Researcher: The target is a bacterial C4-type zinc ribbon domain-containing protein: MKGKMNPQVTILLKLHKLEKNGNGVGKVKDFRSLEKHLDPTLLKRYQKLKERKGTAVAVLENGVCSGCQMVYPDSHEMLRYKNFIRTCEYCGRLLVVTERASKTSVA

The starting nanobody, numbered sequentially rather than by an antibody scheme, is: QVQLQESGGGLVQAGGSLRLSCKASGITVSDNVMTWYRQAPGKERELVALITPPGYTITVDSVKGRFTISRDNVQNTVYLEMNNLKPEDTAVYYCNALDPSLQEEYWGQGTQVTVSS

Computed backbone of the complex, before any changes:
């Protein structure tokens, strides 16, 4: 049985998807609508990162931060914190380690 | 193959109500972030409401108090209950699914809602 993902993590992952692809026409309104549901401290970090770097959220895919492309080796402790909100050590983005962070996992 | 099929759209008078349905196959609605979007003529597509896997819901300010998103996990269907409809709610409404773990996204074909003055 899967553990329930924290709604804050889920909102960040939806925001990440909106940042990444073009099927979110009218994105300014969509971003603001989701941002309103982030905890205040997290919202401030999100907004500052978006202003500075253009995108605020990254996922760890096959050991790689999707925001800055830096590699985390398989032994790195970051890979142990699946579905938590972390900070990328290289670019400072809000980093979520999902089920796709490593090649092999039981789903 | 993942498919999302919207239904329940139509023509309704201002002040009226509609319930949209999104029947999913190939995914489980309770494992996905399920979102309703809408796109009015000449405007950009915009988010309306979403429901997360644990059941947390978000509804945008412009429809708050009037629209409610819900789901039926047995029927694998997501709903958008729209009350007190206004002409500005006229749009094609789209169902969207995002698997948050795999970051895979799916779209329906849309259903037209038209609200007359």
């Amino acid at each position: 049985m899967k553990g329930k993902m924290n709604p804050q993590v889920t909102i960040l992952l939806k925001l990440h998807k909106l940042e990444k692809n073009g099927n979110g026409v009218g994105k300014v309104k969509d971003f603001r609508s989701l941002e309103k549901h982030l905890d205040p401290t997290l919202l401030k970090r999100y907004q500052k990162l978006k202003e500075r770097k253009g995108t605020a959220v990254a996922v760890l895919e096959n050991g790689v931060c999707s925001g800055c492309q830096m590699v985390y080796p398989d032994s790195h402790e970051m890979l142990r914190y699946k579905n938590f909100i972390r900070t990328c050590e290289y670019c400072g983005r809000l980093l979520v380690v999902t089920e796709r962070a490593s090649k092999t996992s039981v789903a | 193959q993942v498919q999302l099929q919207e239904s329940g759209g139509g023509l309704v008078q201002a002040g009226g109500s509609l319930r949209l349905s999104c029947k999913a196959s190939g995914i489980t609605v309770s494992d996905n972030v399920m979102t309703w979007y809408r796109q009015a003529p000449g405007k950009e597509r915009e988010l309306v409401a979403l429901i997360t896997p644990p059941g947390y819901t978000i509804t945008v300010d412009s429809v708050k108090g009037r629209f409610t998103i819900s789901r039926d996990n047995v029927q694998n269907t997501v709903y958008l209950e729209m009350n007190n409809l206004k002409p500005e709610d006229t749009a094609v409404y789209y169902c969207n699914a995002l698997d948050p773990s795999l970051q895979e996204e799916y779209w329906g074909q849309g259903t037209q809602v038209t609200v007359s003055s």

Where do they meet?

Modeller: Mainly on a helical face of the target. Its K14 hydrogen-bonds with binder T35, Y37 and N96 and forms a salt bridge with E105. The binder's CDR2 covers target P7, T10, I11 and H37, while CDR3 reaches M5, K17 and the T98–R100 loop. All structures and outcomes here are computed, not measured.

Researcher: What does P100L+S101I do in CDR3?

Modeller: The modelled interface deteriorates. Originally, binder P100 touches target M5, while S101 lies against target E99 and hydrogen-bonds through its backbone to T98. The mutant cannot be placed reliably. Losing proline's rigidity or adding a branched neighbour might disturb the loop.

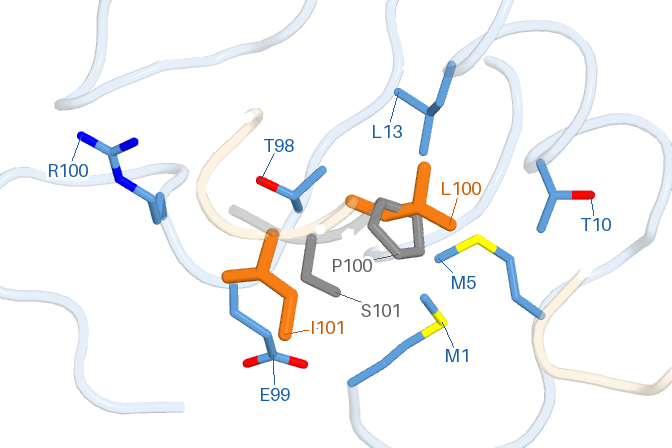
P100L+S101I near target M5, T98 and E99, with old side chains gray, new ones orange and target residues blue. Throughout, dashed lines are the polar contacts of just the one model drawn; the description keeps to bonds found in a majority of the models.

Researcher: And E105G?

Modeller: The modelled interface deteriorates sharply. Binder E105 pairs with target K14, rests against K17 and hydrogen-bonds to N21. Glycine has no side chain for any of this, and no dependable pose emerges.

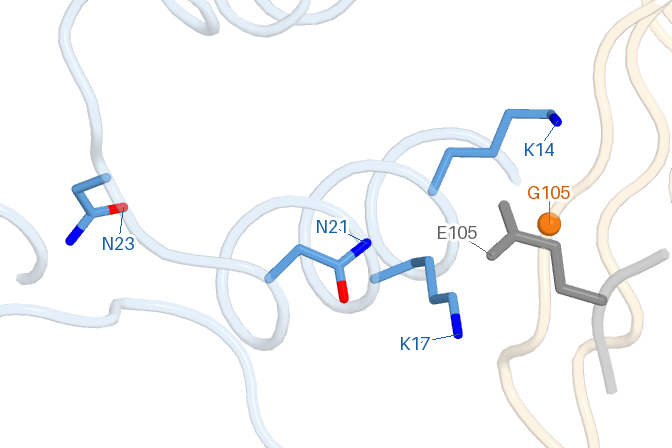
E105G near target K14, K17 and N21.

Researcher: How about Y56Q+N96E+S101E?

Modeller: The modelled interface deteriorates greatly, leaving the pose uncertain. The mutant removes binder Y56, which touches target P7 and hydrogen-bonds to H37, and replaces N96, a partner of target K14. It also puts an acid near target E99, inviting repulsion. Any of these could be responsible.

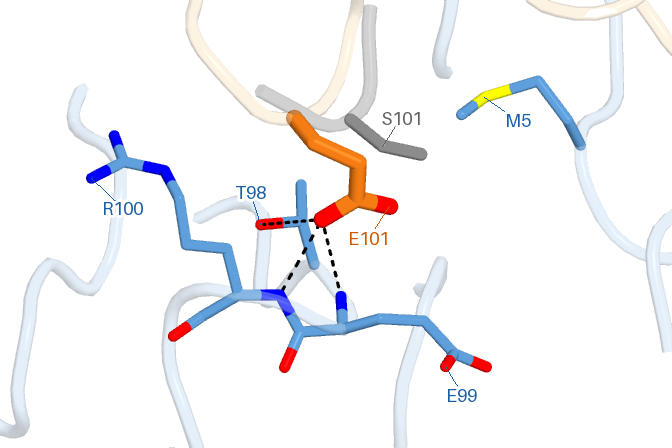
S101E near target T98, E99 and R100.

Researcher: What about E105Y?

Modeller: There is a large deterioration in the modelled interface, with no trustworthy placement. Tyrosine can hydrogen-bond, but it is bulky and neutral, probably a poor substitute for a carboxylate beside target K14 and K17.

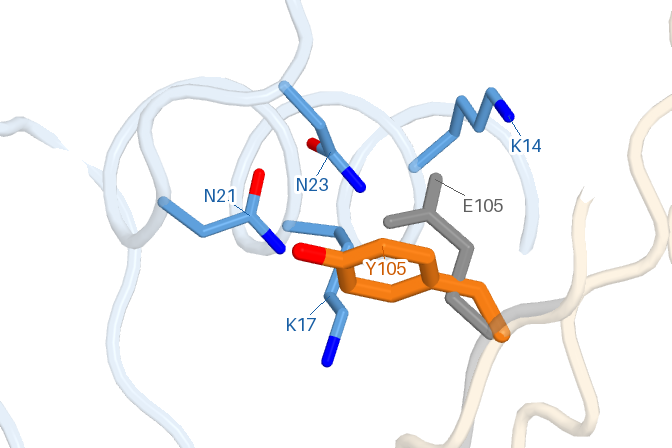
E105Y, laid onto the earlier design's pose, near target K14, K17 and N21.

Researcher: Does D31N, in CDR1, matter?

Modeller: The modelled interface is essentially unchanged. Neither aspartate nor asparagine makes a lasting target contact here, so the starting design stays the best design so far.

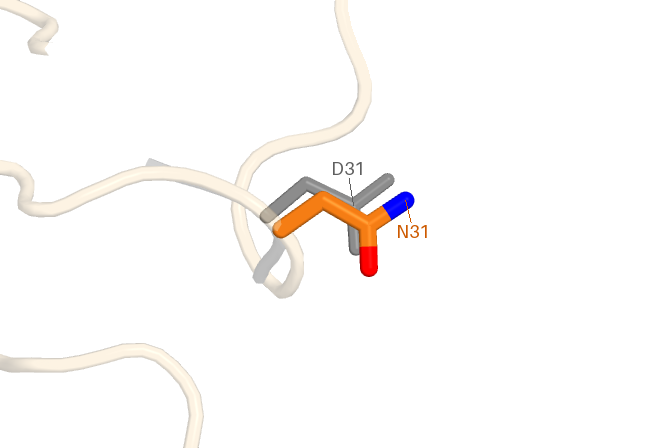
D31N, with no target residue close enough to be drawn.

Researcher: Next is S101P+E105H.

Modeller: The modelled interface deteriorates severely, and the pose is unresolved. Proline constrains the backbone where binder S101 bonds to target T98, and histidine removes the negative charge facing target K14. The latter fits the other losses at 105, although the effects cannot be separated.

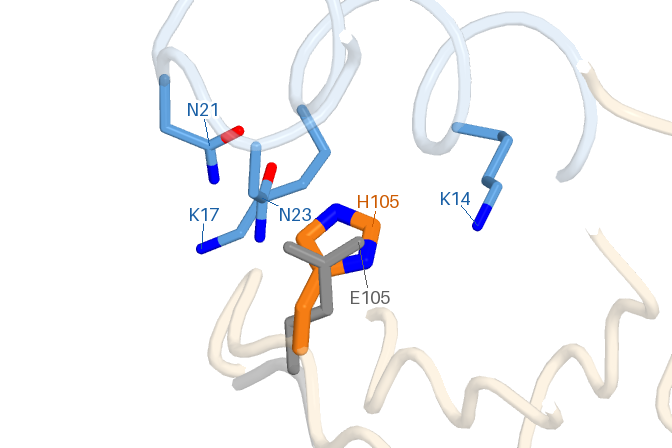
E105H, laid onto the earlier design's pose, near target K14, K17 and N21.

Researcher: What happens with P54V+Q103R?

Modeller: The modelled interface holds about level, so neither mutation is kept. Binder V54 retains contact with target K4 and adds P7. R103 preserves glutamine's backbone hydrogen bond to target K17, touches V59 and bonds to T98. However, it approaches the positive target R100, and binder E105 loses its bond to N21. Gains and costs may cancel.

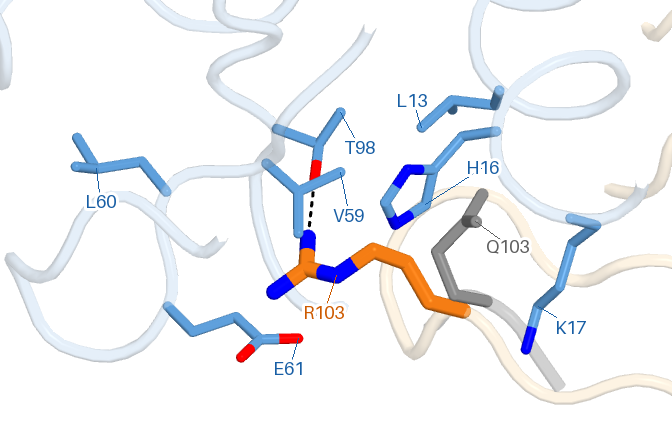
Q103R near target K17, V59 and T98.

Researcher: And Q103S?

Modeller: The modelled interface deteriorates markedly, without a reliable pose. Binder Q103 bonds to target K17 through its backbone, which serine also has, so that contact doesn't explain the loss. Since arginine is tolerated alongside P54V, side-chain length may matter.

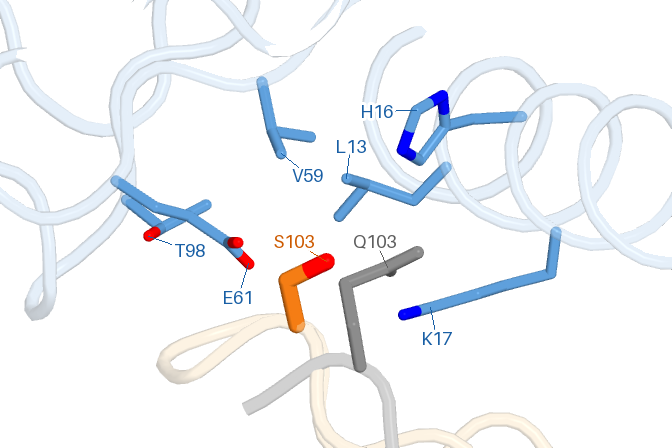
Q103S near target L13, H16 and K17.

Researcher: What does S101W do?

Modeller: The modelled interface improves, making this the best design so far. Serine's backbone bond to target T98 and contact with E99 give way to a broad indole ring lying against target M5, N83 and T98. Binder P53 also gains contact with target T10, and Y56 with H37. The extra buried surface plausibly accounts for the gain.

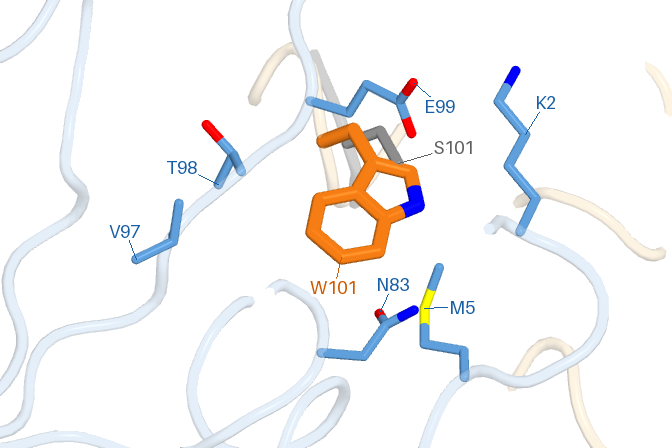
S101W near target M5, N83 and T98.

Researcher: Building on that, what about P54N+W101R?

Modeller: The modelled interface improves, and both mutations carry forward. Binder R101 gives up target N83 but keeps M5, restores the backbone bond to T98, and forms a salt bridge and a backbone-to-backbone hydrogen bond with E99. Arginine's long stem and charged tip suit a methionine beside an acid. Binder N54 touches target P7 as proline did, while T52 loses T10. The contacts point to arginine, but no mutant isolates it.

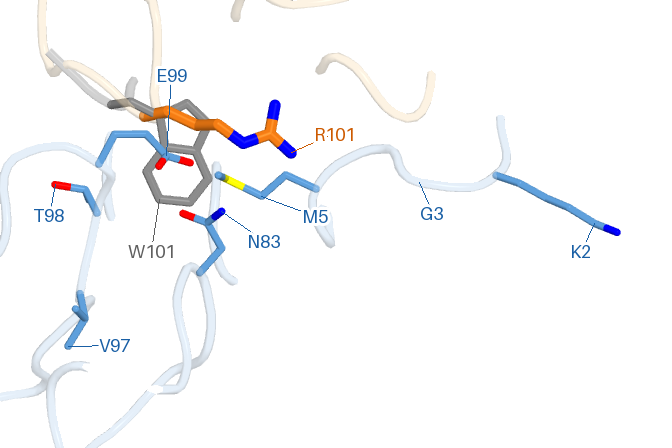
W101R near target M5, T98 and E99.

Researcher: How does P100F+L102R fare?

Modeller: The modelled interface deteriorates heavily. Binder F100 keeps target M5 and trades T10 for L13. R102 makes a backbone bond to target R100, which leucine only grazed. Although binder E105 regains its lapsed salt bridge with target K14, R101 loses M5 and its backbone bond to T98, and E104 loses a salt bridge with target R100. The loop seems to sit less well.

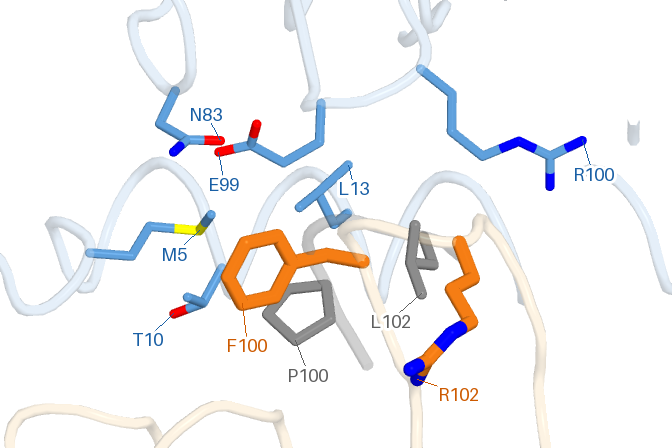
P100F+L102R near target M5, L13 and R100.

Researcher: And T52F+L98Y?

Modeller: The modelled interface deteriorates. Binder F52 reaches target T10 and I11, where threonine made little contact. Y98 keeps leucine's contacts with target K14 and K17 and adds L13, including a hydrogen bond to its backbone. But binder T35 loses its bond to K14, Q103 swaps K17 for target T98, and Y56 loses its packing against H37. The rings may displace their neighbours.

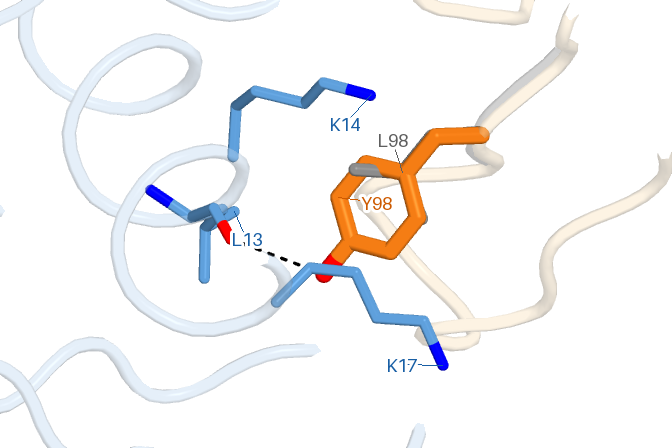
L98Y near target L13, K14 and K17.

Researcher: What about S30N+P53L+L98I?

Modeller: The modelled interface deteriorates steeply, with no credible pose. In the best design so far, binder S30 bonds through its backbone to target K4, P53 touches K4 and T10, and L98 lies along K14 and K17. Altered loop shape or branching could spoil that fit, but the cause is unclear.

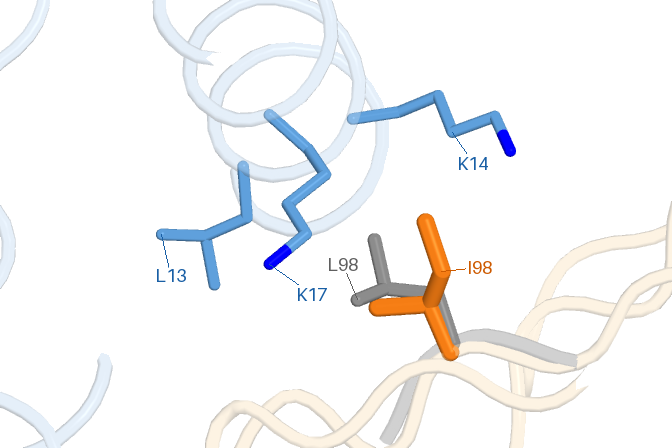
L98I, laid onto the earlier design's pose, near target L13, K14 and K17.

Researcher: Then L102I+E104N+E105Q?

Modeller: The modelled interface deteriorates drastically, and placement is uncertain. Binder L102 has only marginal contacts, but E104 pairs with target R100, and E105 meets K17 and N21. Neutralizing both acids probably costs attraction to this basic surface, though no single mutation can be blamed.

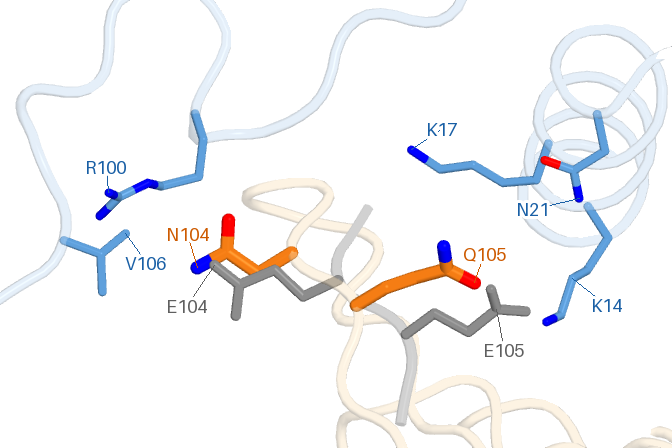
E104N+E105Q near target K14, K17, N21 and R100.

Researcher: What does P100F do alone?

Modeller: Here the modelled interface deteriorates sharply. Phenylalanine keeps proline's contacts with target M5 and T10 and adds L13, and binder E105 pairs with K14. Yet binder R101 again loses target M5 and the T98 backbone bond. The loss therefore doesn't require L102R, and the ring may be pushing its neighbour out of position.

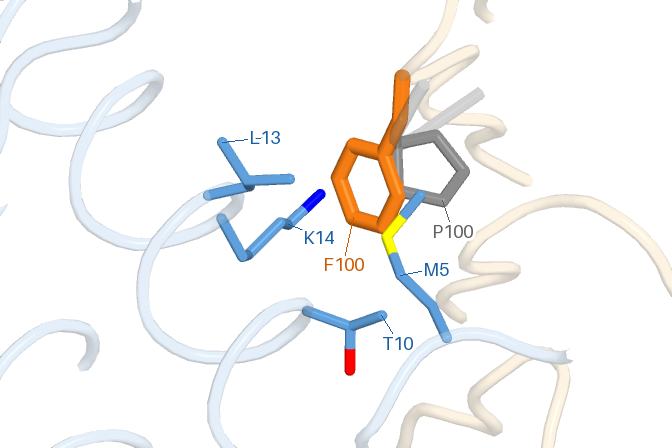
P100F near target M5, T10 and L13.

Researcher: And N32S+P100V+Q103M?

Modeller: The modelled interface improves, so all three are kept. Binder residue 32 has no persistent target contact before or after. V100 keeps target M5 and exchanges T10 for L13. M103 also meets L13 while preserving the backbone bond to K17. Binder V33 and T52 pick up T10, and E105 pairs with K14. R101 loses M5 but, unlike with phenylalanine at 100, stays bonded to T98. Covering L13 without dislodging the loop may be the benefit, though the credit cannot be divided.

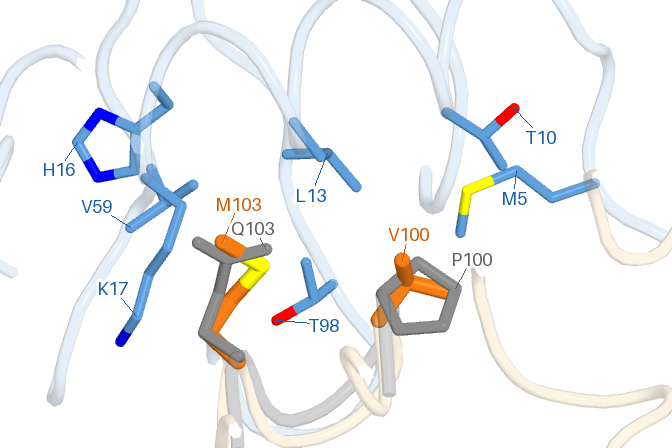
P100V+Q103M near target M5, L13 and K17.

Researcher: Which design comes out best overall?

Modeller: That one, which differs from the start by N32S+P54N+P100V+S101R+Q103M. Its modelled interface is far better and is predicted with confidence. Its sequence is: QVQLQESGGGLVQAGGSLRLSCKASGITVSDSVMTWYRQAPGKERELVALITPNGYTITVDSVKGRFTISRDNVQNTVYLEMNNLKPEDTAVYYCNALDVRLMEEYWGQGTQVTVSS

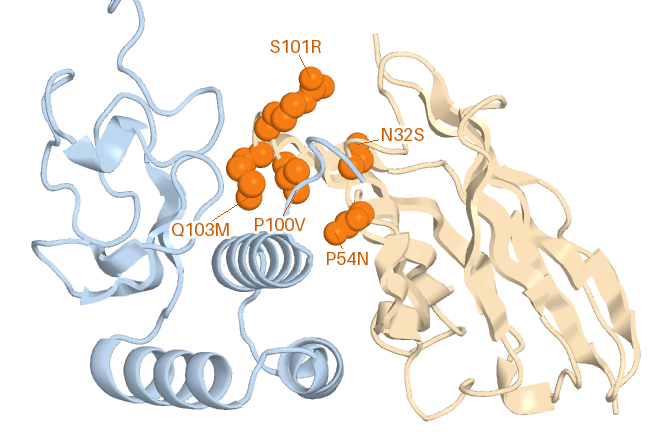
The final complex, with the target pale blue, the binder pale orange and side chains that differ from the start as orange spheres.

Researcher: So what does this target want from a binder?

Modeller: The predictions favor polar partners for target K14 at binder positions 35, 37 and 96, and above all glutamate at 105. They retain binder L98 against target K14 and K17, Y56 and I58 over I11 and H37, and framework L47 and D61 against L34 and K36.

In CDR3, they favor compact proline or valine at 100 and a long side chain at 103, with valine and methionine together covering target L13. Position 101 suits a large residue, either tryptophan against target M5 or arginine beside E99, the latter favored together with N54.

They argue against replacing E105, shortening 103 to serine or putting phenylalanine at 100 and, less certainly, against adding rings at 52 and 98 together. New contacts appear to help only when the existing network largely survives.